# Side-chain edits in a nanobody designed against a Bacillus PTS IIA component

The target is the IIA component of a Bacillus phosphotransferase system (PTS), or possibly one domain of it.

Target sequence: MDILILSHAGVANGLKKAAQMILGEQKNLHALELTEENGITYFSDQLQEFLERWSENQSNKLLIFADLKGGTPFNQAVFWASKLKLNQRISIISGVNLPIVIEAIYCNQEKSLEELSKDLIEGAKNGIDIPEMEIDSVNALDE

Starting nanobody (VHH), numbered sequentially along the chain: QVQLQESGGGLVQAGGSLRLSCAASGNIRSFRFMGWYRQAPGKEREFVAAIMGGERAKYADSVKGRFTISRDNAKNTVYLQMNSLKPEDTAVYYCASSYLAYWGQGTQVTVSS

Predicted complex (target, then binder):
């Protein structure tokens, strides 16, 4: 299974670097970035080329994480997955954070993409929180 | 508060084996992620192996097939079985938990030719 992070600017490479700081090099972890310097056409061409090359291994699956729902990286992923008829092999999730990237690296490919995506989304949300209250065995109250 | 204590390092000849242990104490929920890292003199610290959640393991390419990470949840202990050791495996090995928030003091592994 491959993982592709799509973002505005340096967010995708930042997430890739942070995940690899924790887990070492991940050859199946990729990043493509929409930058002001290169623009939308370049981003779209790079994404198309990636998907075409990736799709040559018909047994492979792809998790795409985009930074913003409805943003250009997200919309281009939805467009190319449909145009290249890869929808059944690709899951697209927006609102990427470092927790979901780490969970995806450890994901079990025995699950369907639909089940896996649901689990990953819950994992991402659980990684967003406020500090826990200190729980001593005596003073802990069940909430 | 989390404390990590490594053990099992030492001097071994090339081709030999060692088993490192990392005993963890403190909040058990902090031990969902446990990993081994190493640092040779004059080099940056590098990833060796990690285990998370349902015992899914990841390995650096340089150790894949030779090293095995495992855990004993009853003992809160993570192991690194190191087989077919090479001189380039010589380093201080560190155990880490909670996505690198907590570290042990390290254990020296020296592989002689």
């Amino acid at each position: 299974m491959d993982i592709l992070i799509l973002s505005h600017a340096g967010v995708a490479n930042g997430l890739k670097k942070a995940a690899q700081m924790i887990l070492g090099e991940q050859k199946n972890l990729h990043a493509l970035e929409l930058t002001e310097e290169n623009g939308i056409t370049y981003f779209s061409d790079q994404l198309q080329e990636f998907l075409e090359r990736w799709s040559e291994n018909q047994s492979n699956k792809l998790l795409i994480f985009a930074d913003l729902k409805g943003g250009t990286p997200f919309n281009q992923a939805v467009f190319w997955a449909s145009k290249l008829k890869l929808n059944q092999r690709i899951s697209i999730i927006s609102g990427v954070n470092l927790p979901i990237v780490i969970e995806a690296i450890y994901c079990n490919q025995e699950k369907s993409l639909e089940e896996l995506s649901k689990d990953l989304i819950e994992g991402a949300k659980n990684g967003i929180d406020i500090p826990e209250m200190e729980i001593d065995s005596v003073n802990a109250l069940d909430e | 508060q989390v404390q990590l204590q490594e053990s099992g390092g030492g001097l071994v000849q090339a081709g030999g084996s060692l088993r490192l242990s990392c005993a963890a104490s403190g909040n058990i929920r902090s031990f969902r992620f446990m990993g081994w890292y190493r640092q040779a003199p004059g080099k940056e610290r590098e990833f060796v192996a990690a285990i998370m959640g349902g015992e899914r393991a990841k390995y650096a390419d340089s150790v894949k097939g030779r090293f095995t990470i495992s855990r004993d949840n009853a003992k809160n202990t993570v192991y690194l079985q190191m087989n077919s050791l090479k001189p380039e495996d010589t380093a201080v090995y560190y155990c880490a938990s909670s996505y690198l928030a907590y570290w042990g003091q390290g254990t020296q592994v020296t592989v002689s030719s």

All structures and effects of edits described here are inferred from computational predictions, and none is measured.

## Y99R

Binder Tyr99, in CDR3, lies against target Ile22 and Ile102 and is changed to arginine. The mutant ranks far lower than the starting design, which remains the template, the best design so far on which each edit is made. No reliable binding arrangement is predicted. A charged side chain is probably a poor substitute for an aromatic ring beside these isoleucines.

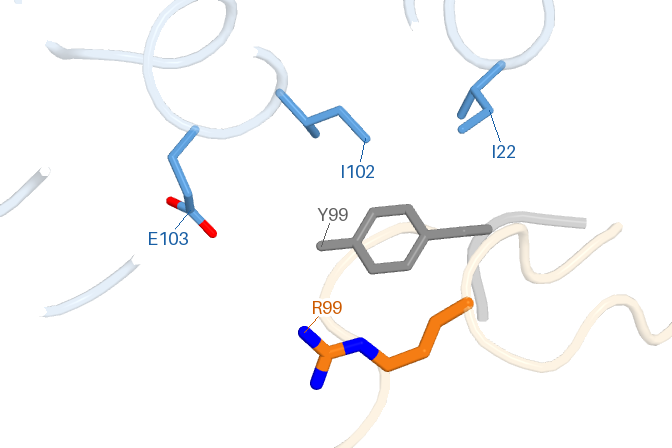
Y99R laid onto the template's pose, with the old side chain in gray, the new one in orange, and target Ile22, Ile102 and Glu103 in blue. Each close-up shows one of several predicted models, with close polar atoms joined by dashes; the text follows the consensus of the predictions, so the two can differ.

## L100H

Histidine replaces the neighbouring CDR3 residue, Leu100, which rests on target Met21 and Ile22. Computed binding goes down sharply, and the template keeps leucine. The mutant cannot be placed on the target with confidence. The flat, polar imidazole may match this nonpolar stretch of helix less well than an aliphatic side chain does.

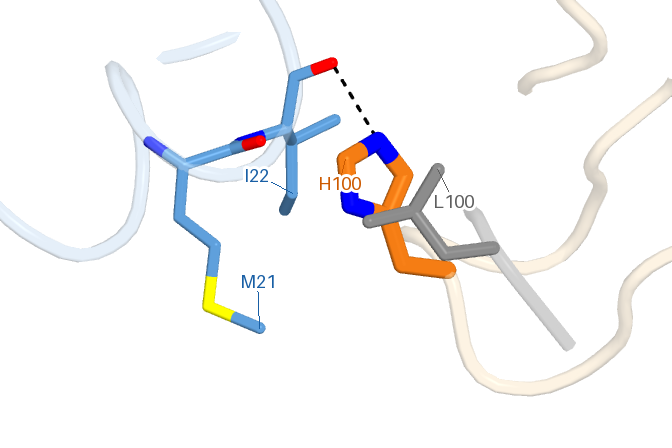
L100H with target Met21 and Ile22.

## Y99M

Binder Tyr99, in contact with target Ile22 and Ile102, becomes methionine. This mutant is predicted to bind more weakly and is set aside. Its position on the target is uncertain. The penalty is smaller than with arginine, which suggests that nonpolar character helps here but does not replace the broad, rigid surface of the ring.

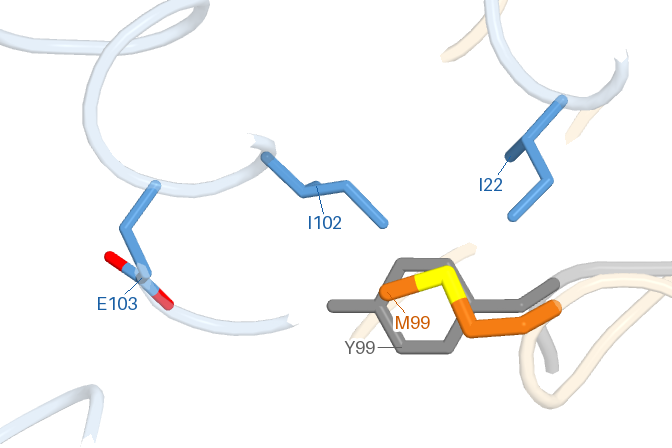
Y99M with target Ile22, Ile102 and Glu103.

## R32N

Arg32 in the binder's CDR1 forms a salt bridge with target Glu103 and is exchanged for asparagine. The predicted effect is positive, and the mutant becomes the template. Asn32 makes no persistent contact with the target, so the contacts do not explain the gain. One possibility is that the salt bridge does not repay the cost of ordering and partly desolvating a long, charged side chain.

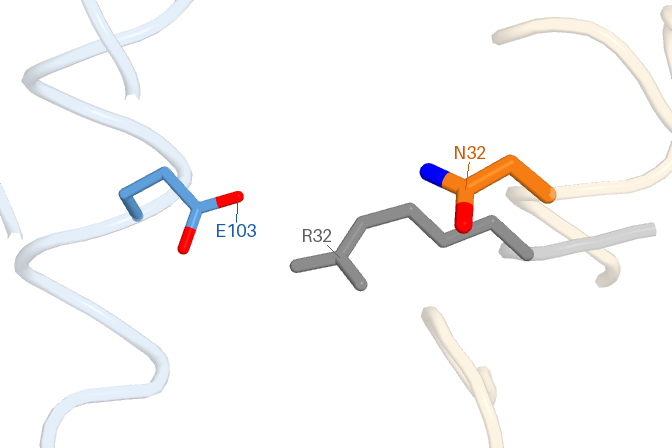
R32N with target Glu103.

## M52I

Isoleucine takes the place of CDR2 Met52, which lies across target Ile102, Glu103 and Tyr106. The edit is predicted to weaken binding greatly and is not kept. Ile52 still meets Tyr106 but no longer reaches Ile102 or Glu103. Both side chains are hydrophobic, so shape is the likely cause: isoleucine is shorter, branches next to the backbone, and has no polar group to make up for the lost packing.

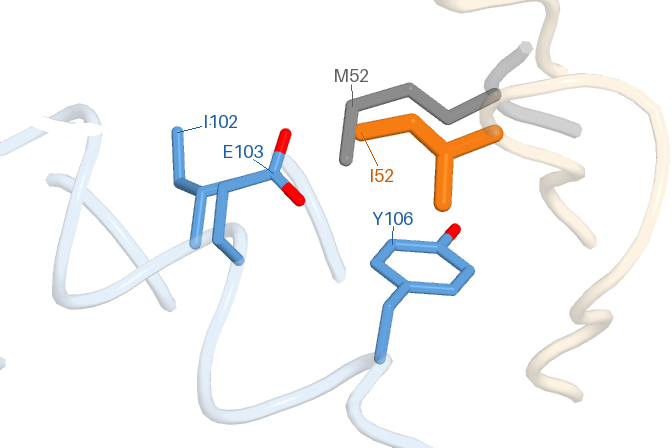
M52I with target Ile102, Glu103 and Tyr106.

## I51L

Binder Ile51, a CDR2 residue that only grazes target Tyr106, is changed to leucine. The mutant ranks lower, leaving the template as it is. Leu51 has the same marginal contact, so the interface offers no clear explanation. This position usually faces the nanobody core, and altered branching could disturb the support for CDR2.

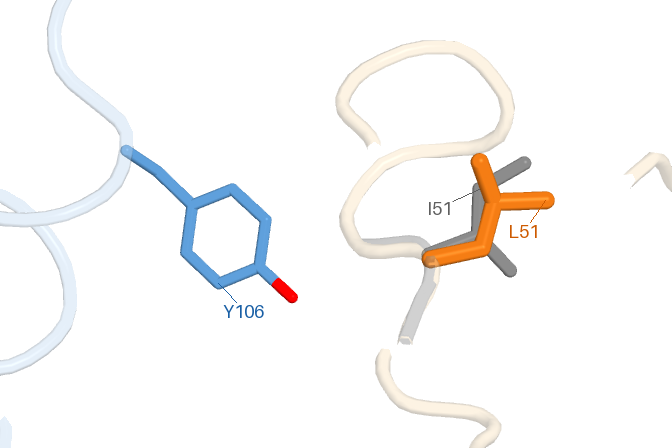
I51L with target Tyr106.

## L100E

Glutamate is substituted for binder Leu100, which sits against target Met21 and Ile22. The predicted effect is strongly negative, and leucine stays. The prediction yields no dependable complex. A carboxylate in this position would probably have to shed water without gaining a charged partner from either target side chain.

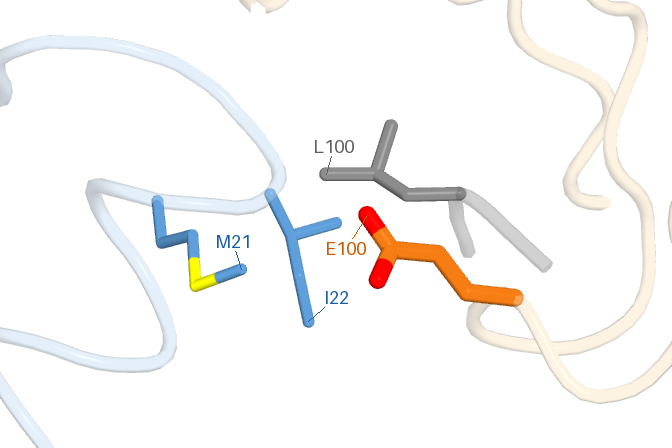
L100E with target Met21 and Ile22.

## F33L

CDR1 Phe33 contacts target Ile22 and Leu23 and is replaced by leucine. Computed binding goes down, so the edit is dropped. Leu33 keeps Leu23 and picks up target Tyr106 but loses Ile22. Elsewhere, the hydrogen bond from the backbone of binder Ala50 to Tyr106 disappears, as does the contact between binder Met52 and target Ile102. The larger ring may both cover the hydrophobic patch and help seat CDR2.

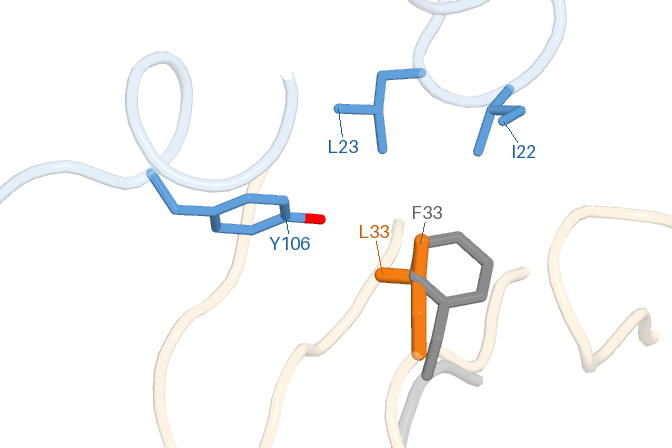
F33L with target Ile22, Leu23 and Tyr106.

## A50M

Binder Ala50 in CDR2, whose backbone hydrogen-bonds to target Tyr106, becomes methionine. The mutant is predicted to bind much more weakly, and the template retains alanine. No well-defined binding mode emerges. A backbone hydrogen bond requires a close approach, and the longer side chain plausibly crowds the space that Tyr106 needs.

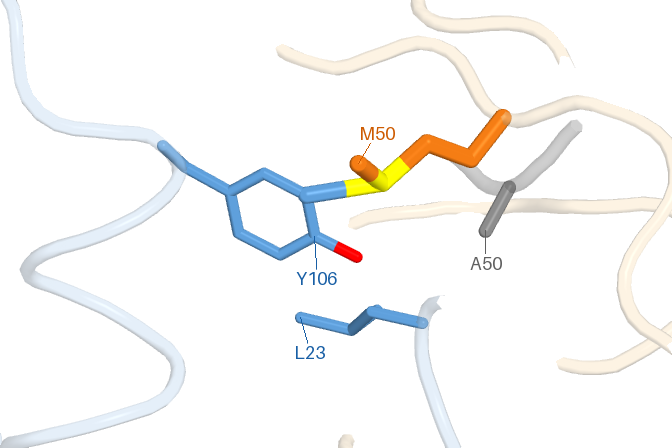
A50M with target Leu23 and Tyr106.

## S30N+M52N

Asparagine replaces both CDR1 Ser30, which has no stable target contact, and CDR2 Met52, which touches target Ile102, Glu103 and Tyr106. The double mutant ranks higher and becomes the template, with R32N carried along.

Asn30 also makes no lasting contact. Asn52 gives up Ile102, stays against Tyr106 and forms a hydrogen bond to Glu103. The hydrogen bonds from binder Ala50 to Tyr106 and from binder Lys58 to the backbone of target Ile105 are lost, and binder Arg56 comes near the like charge of target Lys111. A small amide that pairs with the Glu103 carboxylate may outweigh these costs, but neither edit is tested alone, so the gain belongs to the pair.

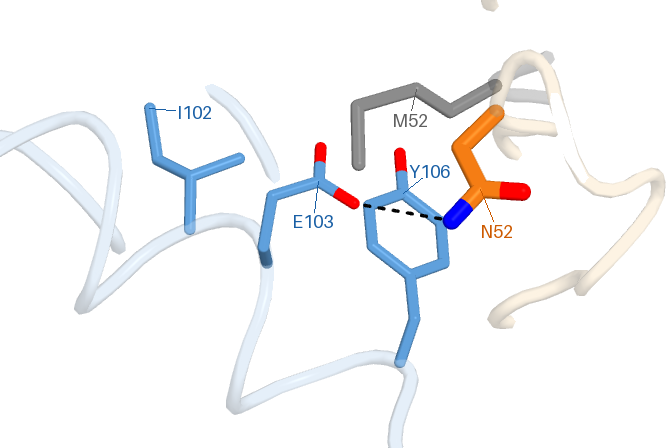
M52N with target Ile102, Glu103 and Tyr106.

## L100Y

Binder Leu100, still in contact with target Met21 and Ile22, is changed to tyrosine. Computed binding falls steeply, and the template is unchanged. The mutant's placement is too uncertain for contacts to be assigned. Although tyrosine suits the adjacent position 99, its long, rigid ring probably fits poorly where leucine sits.

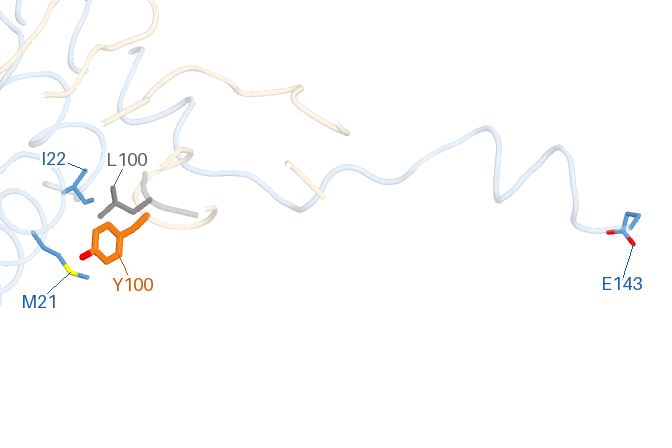
L100Y with target Met21, Ile22 and Glu143.

## L100E on the S30N+R32N+M52N template

Glutamate again replaces binder Leu100 beside target Met21 and Ile22, now in the updated template. This mutant ranks far lower and is discarded. Once more, no trustworthy complex is predicted. The same result in both backgrounds points to a local mismatch between a charged group and a nonpolar surface.

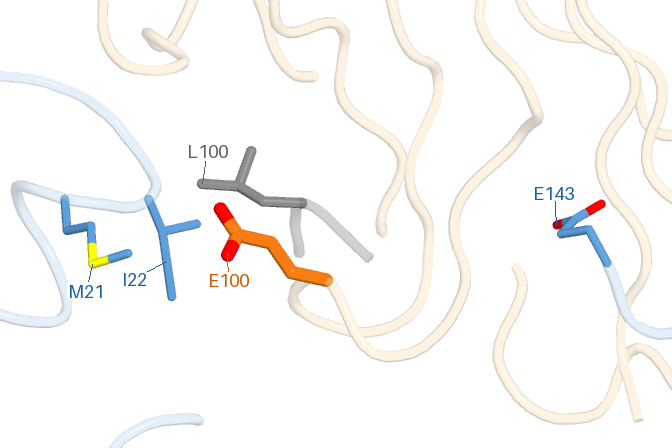
L100E with target Met21, Ile22 and Glu143.

## F33L+K58F

Binder Phe33, against target Ile22 and Leu23, becomes leucine, while CDR2 Lys58, against target Ile105 and Tyr106, becomes phenylalanine. Together the edits are predicted to weaken binding severely, and neither is carried forward. The prediction does not settle on a binding geometry. F33L alone is unfavorable in an earlier template and probably contributes. A bulky ring at position 58 may add to the penalty, but its share cannot be separated.

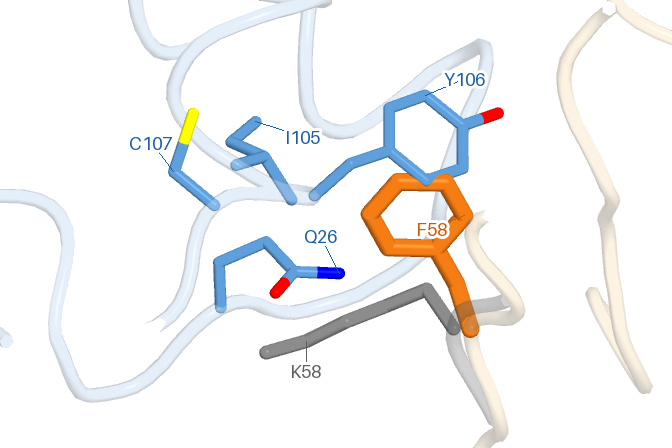
K58F laid onto the template's pose, with target Gln26, Ile105, Tyr106 and Cys107.

## L100I

Binder Leu100, which meets target Met21 and Ile22, is swapped for its isomer isoleucine. The predicted effect is negative, and leucine is retained. Ile100 holds on to Ile22 but loses Met21. Keeping an aliphatic side chain of the same size seems to limit the damage, while moving the branch toward the backbone probably reduces its reach across the helix.

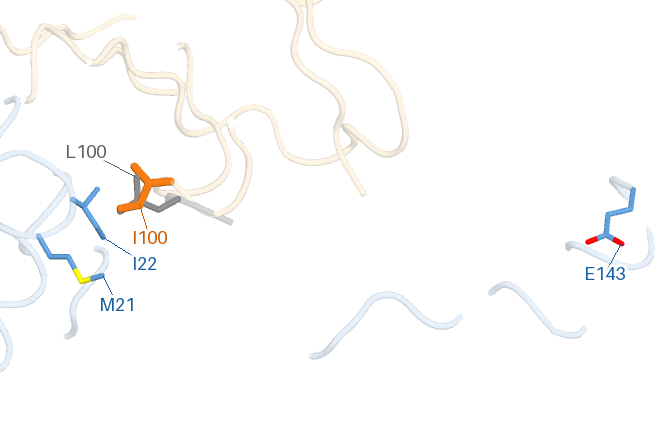
L100I with target Met21, Ile22 and Glu143.

## K58V

Valine replaces binder Lys58, which lies along target Ile105 and Tyr106. The mutant is predicted to bind more tightly and is adopted as the template. Val58 touches the same target residues. Lysine no longer hydrogen-bonds to Ile105 after S30N+M52N, so a compact hydrophobic side chain may supply the remaining packing without the cost of confining a flexible, charged one.

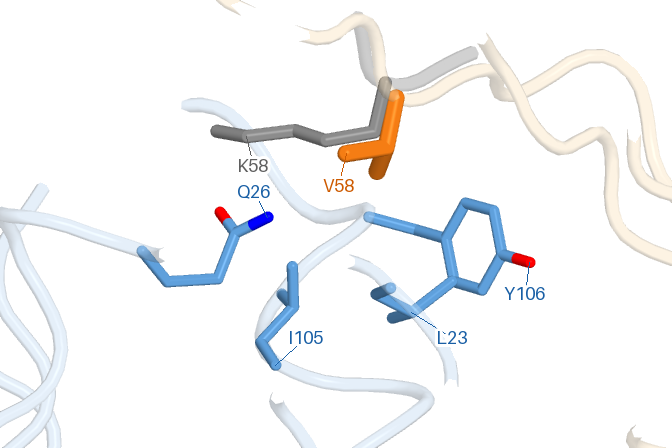
K58V with target Leu23, Gln26, Ile105 and Tyr106.

## L100G

Binder Leu100, positioned against target Met21 and Ile22, is changed to glycine. The mutant ranks much lower, and the template stands. Gly100 makes no consistent target contact, and a new contact between binder Arg56 and target Asn108 does not compensate. Removing the side chain likely leaves the hydrophobic patch uncovered and may also loosen CDR3.

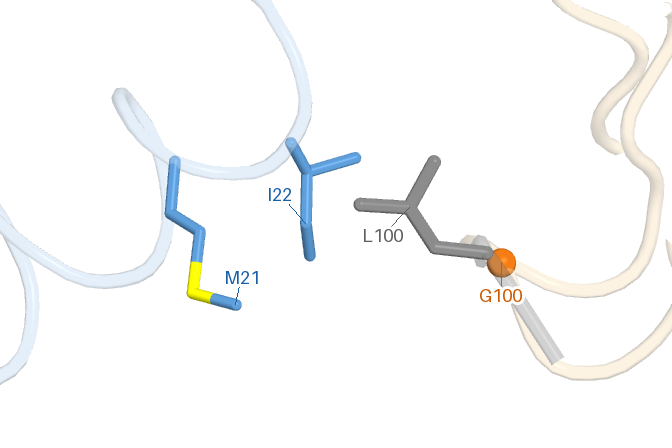
L100G with target Met21 and Ile22.

## S30N+R32N+M52N+K58V

The best design overall carries S30N+R32N+M52N+K58V. It ranks far higher than the starting nanobody, and its interface is predicted with confidence.

Final sequence: QVQLQESGGGLVQAGGSLRLSCAASGNIRNFNFMGWYRQAPGKEREFVAAINGGERAVYADSVKGRFTISRDNAKNTVYLQMNSLKPEDTAVYYCASSYLAYWGQGTQVTVSS

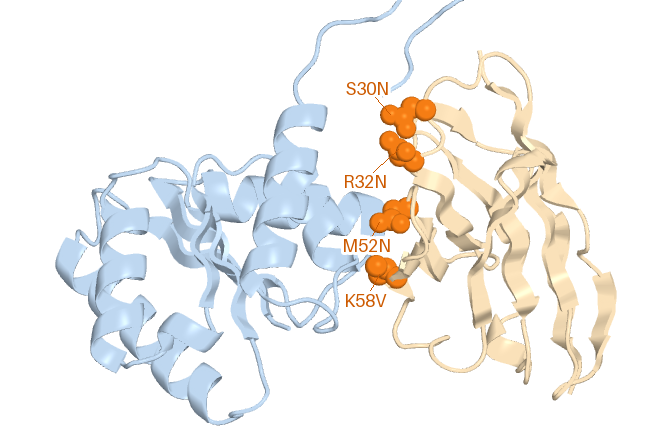
The whole final complex, with the target in pale blue, the binder in pale orange and the side chains of S30N+R32N+M52N+K58V as orange spheres.

The predictions favor a binder that covers the hydrophobic surface around target Met21, Ile22, Leu23 and Ile102 with closely fitted side chains. Binder position 100 calls for leucine against Met21 and Ile22. Aromatic rings are preferred at position 99, where tyrosine spans Ile22 and Ile102, and at position 33, where phenylalanine meets Ile22. The binder's framework adds to this patch, with Tyr37 hydrogen-bonding to the Ile22 backbone and Phe47 lying over target Leu23 and Gly24, although neither is varied here.

Around target Tyr106, the predictions favor compact CDR2 residues: alanine at 50, isoleucine retained at 51, and valine at 58 against Ile105 and Tyr106. Asparagine at 52, introduced together with Asn30, gives target Glu103 a neutral hydrogen-bond partner, and asparagine is preferred to the salt-bridging arginine at 32. Other polar contacts in the final model remain untested: binder Arg29 and Asp61 form salt bridges with target Glu134 and Lys27, respectively, and binder Arg56 rests on Tyr106 while hydrogen-bonding to target Asn108.

The changes to avoid, by these predictions, are charge at binder positions 99 and 100, a ring or glycine at 100, loss of the ring at 33 or 99, and added bulk at 50. Even the conservative edits M52I, I51L and L100I lower computed binding, so side-chain shape appears to matter alongside hydrophobicity.